Fitting a nanobody to a NUDIX domain protein

A phenylalanine sits on a helix of the target, its hydrophobic ring surrounded by charged neighbors. The target is a NUDIX domain-containing protein from Candidatus Jorgensenbacteria, and the binder is a nanobody modelled over that ring. All structures and binding outcomes here are computational predictions rather than measurements.

Target sequence: MKQFTAVRSVIFHRDKILIIRESMRYAGGTQKGKYDFPGGKIEPGEQYDDAVKREVFEETGLRVKVGKPFHVGEWRPEINGERIQIIGIFFECSLSGDSEVKLSSAHDAYKWIEPEEYKQHNITEETERAFKAYLLK

Starting nanobody: QVQLQESGGGLVQPGGSLRLSCAASGSSIRRYAVGWYRQAPGKQREPVAISYSSGSTAYAEPVKGRFTISRDNAQNKVYLQMNSLKPEDTAVYYCWLYDYRTLTDSWGQGTQVTVSS

Predicted complex (target, then binder):
Amino acid sequence: MKQFTAVRSVIFHRDKILIIRESMRYAGGTQKGKYDFPGGKIEPGEQYDDAVKREVFEETGLRVKVGKPFHVGEWRPEINGERIQIIGIFFECSLSGDSEVKLSSAHDAYKWIEPEEYKQHNITEETERAFKAYLLK
Amino acid sequence: QVQLQESGGGLVQPGGSLRLSCAASGSSIRRYAVGWYRQAPGKQREPVAISYSSGSTAYAEPVKGRFTISRDNAQNKVYLQMNSLKPEDTAVYYCWLYDYRTLTDSWGQGTQVTVSS
């Protein structure tokens, strides 16, 4: 089984956290129509915090500073008929620029939500666990 | 510090094609976002096409299907193939690079593209 490390970004701005929705039309998507945090796999030789900044910029157009890690998650998606293991590390992030979100084609919606209201949104199971961890710390 | 130098602009008839090139020096472009912005007279500079370090690309809506961005990490170059050019594509085109690590932008001097009969 192939194994990867992913980073996820909890971007805090004016008491709200950004969530983004995977497009139902994106061919590479595994969580169609659900919201999660911006992020993706660390590339070989890439510093983990650079991966956070890169993925956030690619997916949202936002520029962020990377803060503390606060949660580790794991999931086992099936991609191209192959099951893989992903270890996800979740980081607190803050904006280093404007707050205008410009989504990539892989995502079709975003929300700035109050963290305590996370259960009111159609989020992935791993995103739910990360919100719980964020609020307990 | 990265330096960017554009070439390939010029005058072309509607329906024509041009290929813009951008040579980068001072650092490898491999881990940067690179792309093209344009500015028409009296308008704000706007994004045209972006090549992310992941290999993903993004295009402004007016150019989708007509323009193609590519990058050559080995030669440290970025290209914009512009097909089916229209008068509204007339602008100064700027090569652009974004360093995710330092959160800084770099810009070329610009190259004029004029689409006119």
């Amino acid at each position: 089984m192939k194994q990867f490390t992913a980073v996820r970004s909890v971007i805090f701005h004016r008491d709200k956290i950004l969530i983004i929705r995977e497009s139902m039309r994106y061919a590479g998507g595994t969580q169609k129509g659900k919201y999660d945090f911006p992020g993706g796999k660390i590339e070989p030789g890439e510093q983990y915090d650079d991966a956070v900044k890169r993925e956030v910029f690619e997916e949202t157009g936002l520029r962020v500073k990377v803060g503390k890690p606060f949660h580790v998650g794991e999931w086992r998606p099936e991609i191209n008929g192959e099951r893989i293991q992903i270890i996800g590390i979740f980081f607190e992030c803050s904006l280093s620029g404007d707050s205008e979100v410009k989504l990539s084609s892989a995502h079709d919606a975003y929300k700035w939500i109050e963290p305590e209201e996370y259960k009111q949104h159609n989020i992935t199971e791993e995103t739910e666990r990360a919100f719980k961890a964020y609020l307990l710390k | 510090q990265v330096q960017l130098q554009e070439s390939g602009g010029g005058l072309v008839q509607p329906g024509g094609s041009l290929r813009l090139s951008c040579a980068a020096s001072g650092s490898s472009i491999r881990r940067y976002a690179v792309g093209w912005y344009r500015q028409a007279p009296g308008k704000q500079r706007e994004p045209v096409a972006i090549s992310y370090s992941s290999g993903s690309t993004a295009y402004a809506e007016p150019v989708k299907g007509r323009f193609t961005i590519s990058r050559d990490n080995a030669q440290n170059k970025v290209y914009l193939q512009m097909n089916s050019l229209k008068p509204e594509d007339t602008a100064v085109y700027y090569c652009w690079l974004y360093d995710y690590r330092t959160l800084t932008d770099s810009w070329g001097q610009g190259t004029q593209v004029t689409v006119s009969s």

Residues are numbered sequentially along each chain, not by an antibody scheme, which makes the target's phenylalanine F57. In the starting model, the nanobody's Y52 in CDR2 and W96, Y98 and Y100 in CDR3 rest against it. Around them, binder R31 hydrogen bonds to the backbone of target P44, binder S54 bonds to target E58, binder R101 meets target D50 and K53, and binder D105 pairs with target R63.

A script chooses the mutations, all of them in the nanobody. Each design is built from and compared with the parent sequence, meaning the best one so far.

1. D105N, in CDR3, is strongly disfavored by the calculation. The aspartate forms a salt bridge with target R63, whereas the asparagine design cannot be placed reliably on the target. Asparagine has nearly the same shape but no charge, which suggests that the charge is what matters. The parent sequence stays.

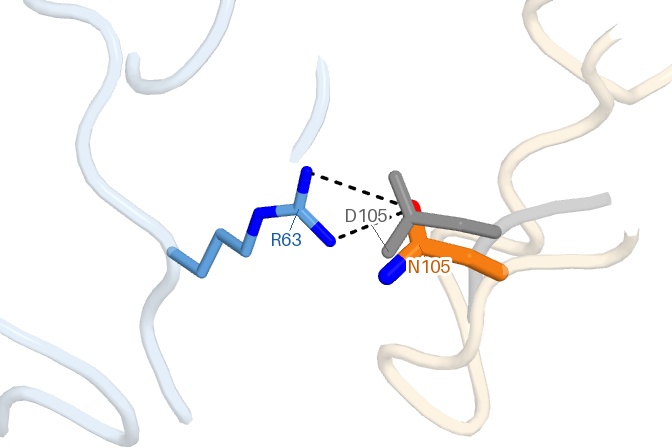
Binder mutation D105N beside target R63, with the old side chain in gray, the new one in orange and the target in blue. Throughout, dashed lines are the polar contacts of just the one model drawn; the description keeps to bonds found in a majority of the models.

2. Y100D, also in CDR3, is predicted to diminish binding sharply and is dropped. The tyrosine lies against target K53, R54 and F57, and with aspartate no dependable binding arrangement emerges. An acid might seem a good partner for lysine and arginine, but it probably cannot replace a broad ring resting on their long side chains.

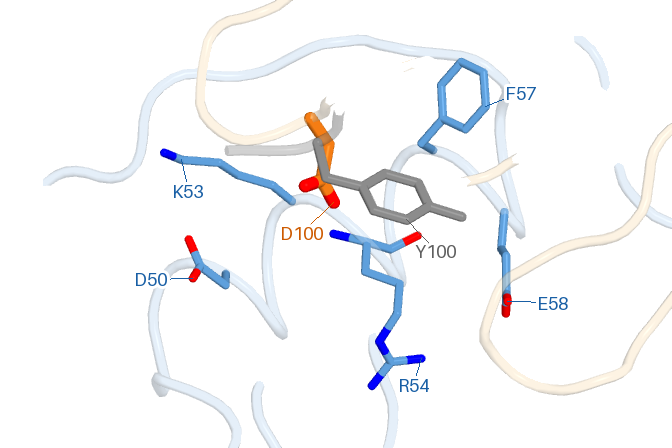
Y100D, overlaid on the earlier design's pose, with target D50, K53, R54, F57 and E58.

3. The calculation heavily disfavors Y98T, so the tyrosine stays. This CDR3 ring spans target F57 and R63, and the threonine design has no trustworthy docked position. A short, branched side chain probably lacks the reach to cover both.

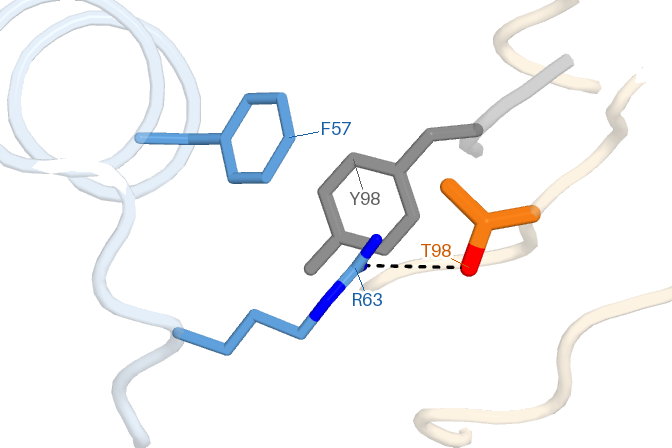
Y98T with target F57 and R63.

4. S54F, in CDR2, is predicted to boost binding. The serine hydrogen bonds to target E58 through both backbone and side chain, while the phenylalanine settles against target E43, E46 and R54. Elsewhere, binder R101 loses its contact with target D50. Charged side chains have hydrocarbon stems, and covering these with a ring appears to outweigh the losses. This design becomes the parent sequence.

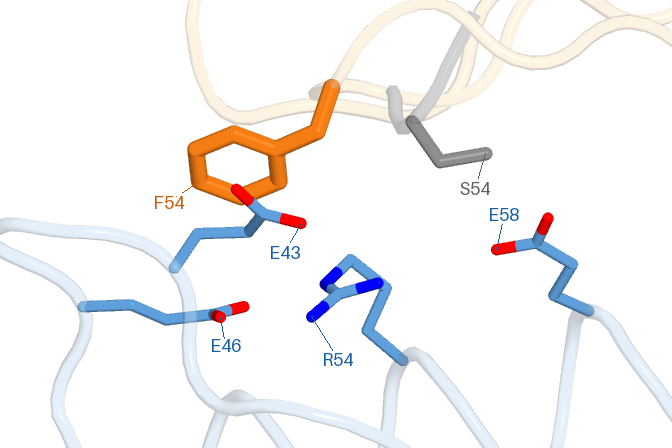
S54F with target E43, E46, R54 and E58.

5. F54S together with L103N leaves predicted binding about the same. The restored serine gives up the ring's contacts with target E43, E46 and R54 for a hydrogen bond to E58, and binder R101 returns to target D50. In CDR3, L103 only grazes target K53, R63, V64, K65 and S96, and the asparagine skims just R63 and S96. L103N may offset the loss of the ring, though these faint contacts do not show how. Neither mutation is kept.

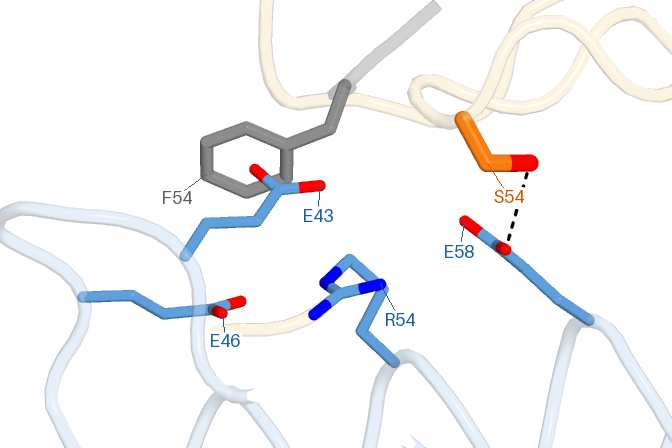
F54S with target E43, E46, R54 and E58.

6. With F54H, predicted binding is greatly diminished. The phenylalanine's fit against target E43, E46 and R54 gives way to an uncertain placement of the nanobody. Histidine's smaller, more polar ring may suit those stems poorly, although that does not explain why serine is better tolerated. F54 remains.

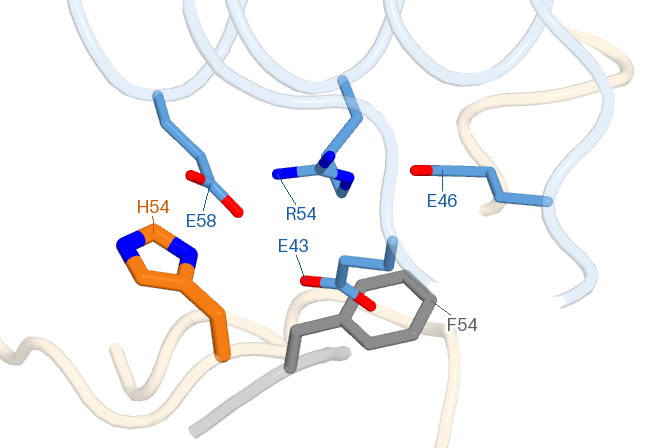
F54H with target E43, E46, R54 and E58.

7. The pairing of R30S and S56N is favored by the calculation, and both enter the parent sequence. Position 30, in CDR1, makes no lasting contact with the target as either arginine or serine. Position 56, in CDR2, hydrogen bonds to target E58 before and after. The contacts therefore do not explain the gain, and neither mutation can be credited alone.

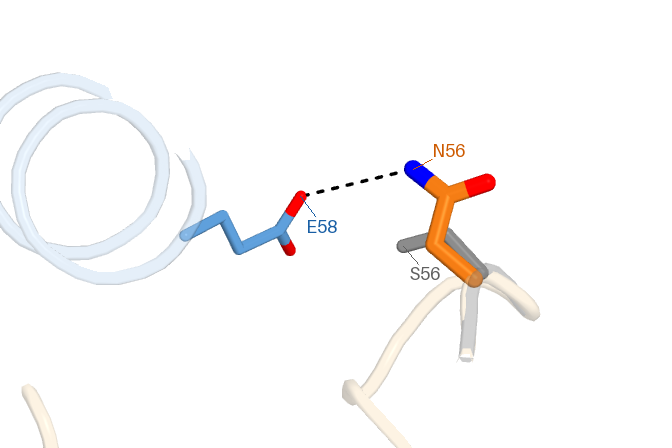
S56N with target E58.

8. Combining Y100F and L103A is predicted to diminish binding severely, and both are discarded. In the parent sequence, Y100 leans on target K53, R54 and F57, while L103 brushes the surface nearby. The new design yields no reliable complex. The tyrosine's hydroxyl, the leucine's bulk or both could matter, and this design cannot separate them.

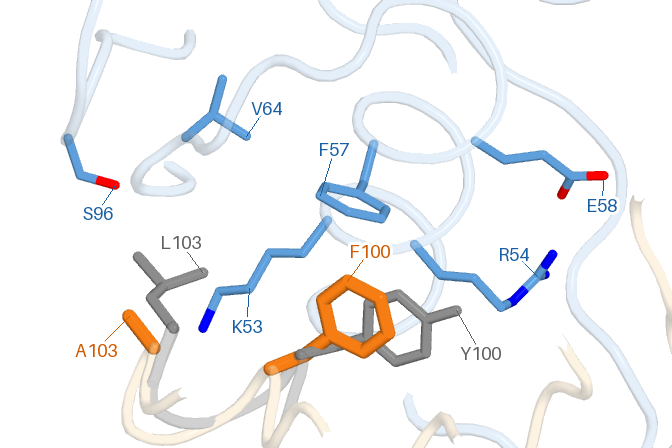
Y100F and L103A with target K53, R54, F57, E58, V64 and S96.

9. Y52L with Y98I is strongly disfavored. Binder Y52 covers target F57 and E58, but leucine keeps only E58. Binder Y98 covers target F57 and R63, but isoleucine keeps only F57. Hydrogen bonds appear from binder R31 to the backbone of target P44 and from binder S53 to target E58, while binder F54 loses target E46 and binder N56 loses its bond to E58. The new bonds apparently cannot make up for the lost contacts, though the cost of each mutation is unknown. Both tyrosines stay.

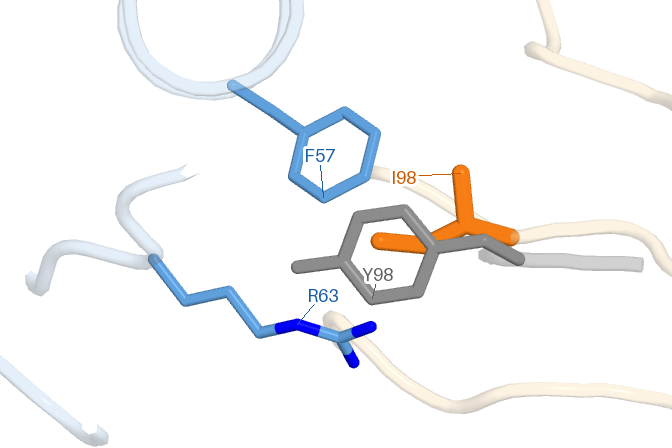
Y98I with target F57 and R63.

10. F54H, now on the parent sequence carrying S30 and N56, is again predicted to diminish binding sharply. Phenylalanine still lies against target E43, E46 and R54, and histidine again leaves the complex poorly defined. The intervening mutations do not rescue it, so F54 is retained.

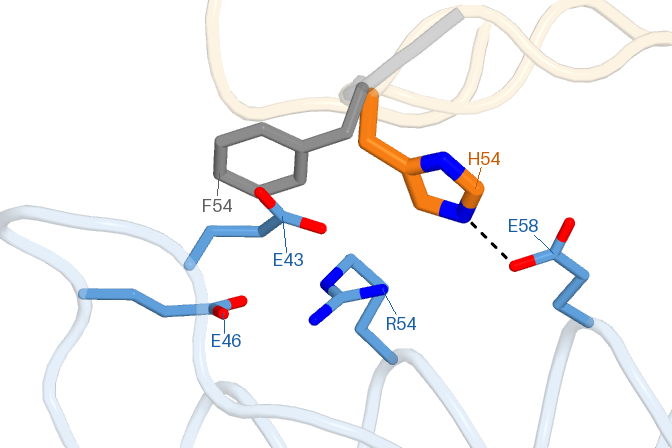
F54H with target E43, E46, R54 and E58.

11. The calculation favors R101S, in CDR3. In the current parent sequence the arginine once more rests on target D50, and it makes a backbone hydrogen bond with target K53. Serine preserves that bond and hydrogen bonds to D50 as well. Arginine looks like the natural partner for an aspartate, but it forms no salt bridge here, and a small hydroxyl may fit better while removing positive charge near K53. The mutation is carried forward.

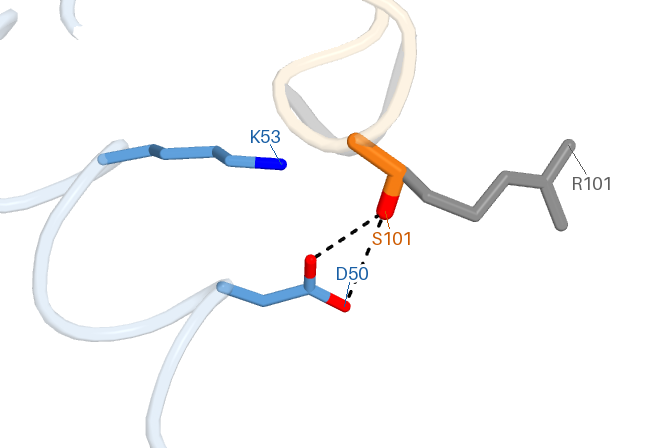
R101S with target D50 and K53.

12. F54S, this time alone, is predicted to diminish binding and is not kept. Serine recovers a hydrogen bond to target E58 but gives up target E43, E46 and R54. This agrees with design 4 and suggests that the even result of design 5 owes something to L103N or to its different parent sequence.

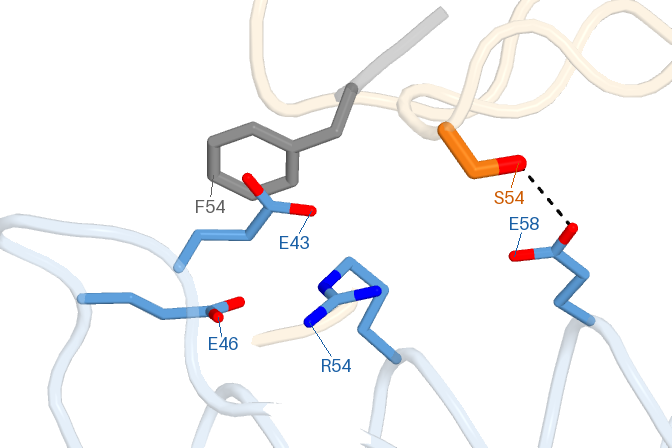
F54S with target E43, E46, R54 and E58.

13. Y98E is heavily disfavored by the calculation. Glutamate could in principle pair with target R63, but the model finds no convincing way to dock this design. With the threonine and isoleucine results, this points to a need for a broad ring that touches target F57 and R63 together. The parent sequence is unchanged.

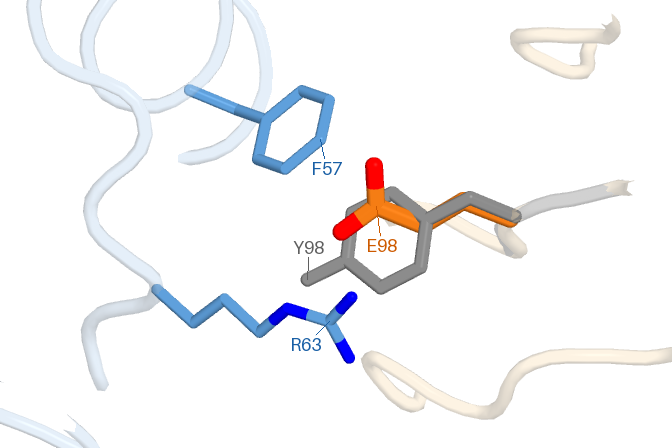
Y98E, overlaid on the earlier design's pose, with target F57 and R63.

14. F54K greatly diminishes predicted binding and is dropped. Lysine keeps contact with target E43 and R54, loses E46 and gains a salt bridge with E55, but it also puts its positive charge close to that of target R54. Binder Y100 gains a hydrogen bond to target E58 and comes off target K53, while binder N56 loses its bond to E58. Repulsion and these rearrangements plausibly cost more than the salt bridge returns.

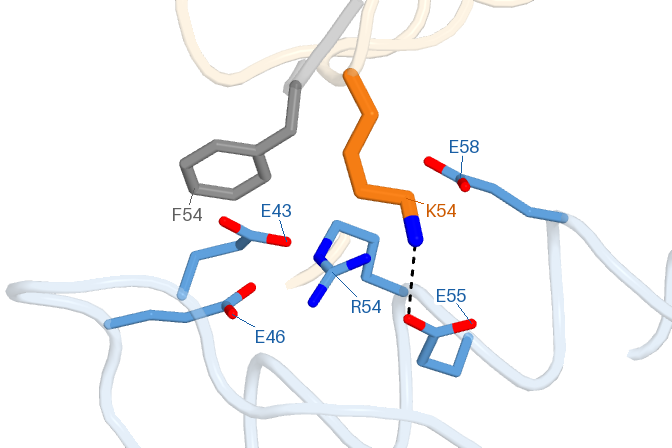
F54K with target E43, E46, R54, E55 and E58.

15. The calculation strongly disfavors D105Q, and the aspartate stays. Its salt bridge with target R63 dwindles to a glancing contact from glutamine. Neutral amides of different lengths have now both fared badly, which strengthens the case for a negative charge here.

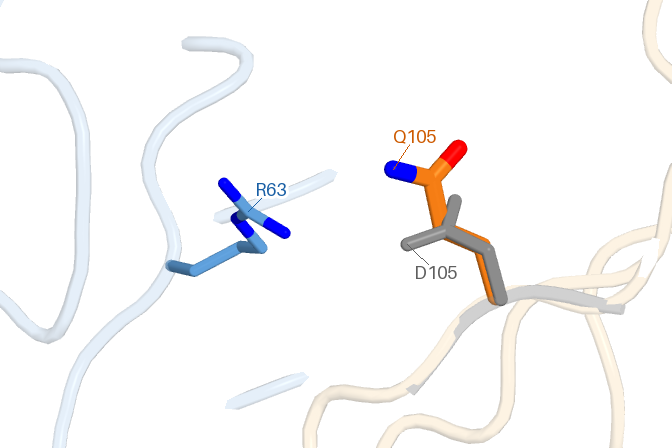
D105Q with target R63.

16. R31V, in CDR1, is predicted to diminish binding. In the parent sequence the arginine hydrogen bonds to the backbone of target G45, whereas valine has no persistent partner. Binder S101 also loses its bond to target D50. The long polar side chain may tether this target loop and help steady the wider interface, so that its loss is felt elsewhere. R31 is retained.

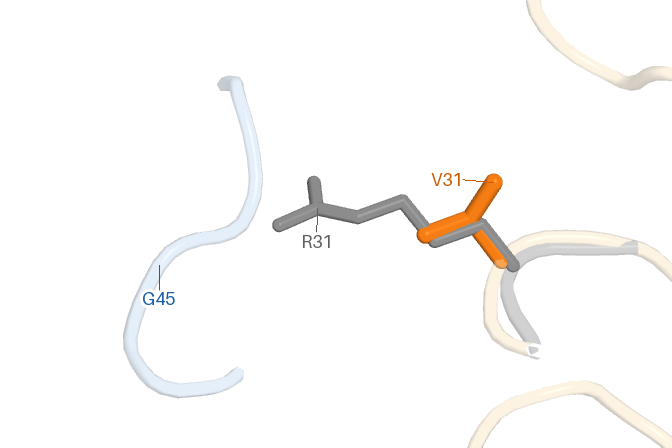
R31V with target G45.

The best sequence overall is design 11, which carries R30S, S54F, S56N and R101S. The calculation strongly favors it over the starting nanobody and models its interface with confidence.

Final nanobody: QVQLQESGGGLVQPGGSLRLSCAASGSSISRYAVGWYRQAPGKQREPVAISYSFGNTAYAEPVKGRFTISRDNAQNKVYLQMNSLKPEDTAVYYCWLYDYSTLTDSWGQGTQVTVSS

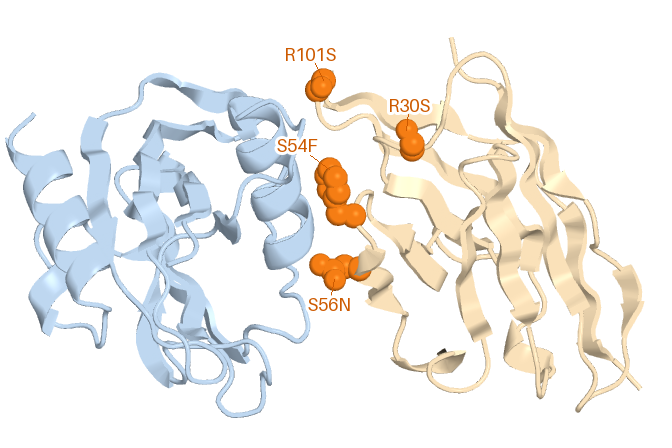
The final complex, with the target in pale blue, the nanobody in pale orange and the side chains changed by R30S, S54F, S56N and R101S as orange spheres.

Against this target, the predictions favor an aromatic cluster around F57, supplied by binder Y52, W96, Y98 and Y100, together with a negative charge at binder position 105 facing target R63. Single mutations support Y98, Y100 and D105. Y52 is changed only alongside another residue, and the case for W96 rests on its modelled contact alone.

Around that core, the predictions favor a nonpolar ring at binder position 54, lying against target E43, E46 and R54, and a small hydrogen-bonding side chain at position 101 for target D50. They also prefer arginine to valine at position 31, where it reaches the target backbone at G45. Binder N56, which bonds to target E58, is favored together with S30, though their separate contributions are unknown.

The changes to avoid, by these calculations, are replacing the core tyrosines with smaller or acidic residues, neutralizing D105, and putting histidine or lysine at binder position 54. Although the site is rich in charges, offering an opposite charge is not enough, and over much of this surface the predictions favor a ring.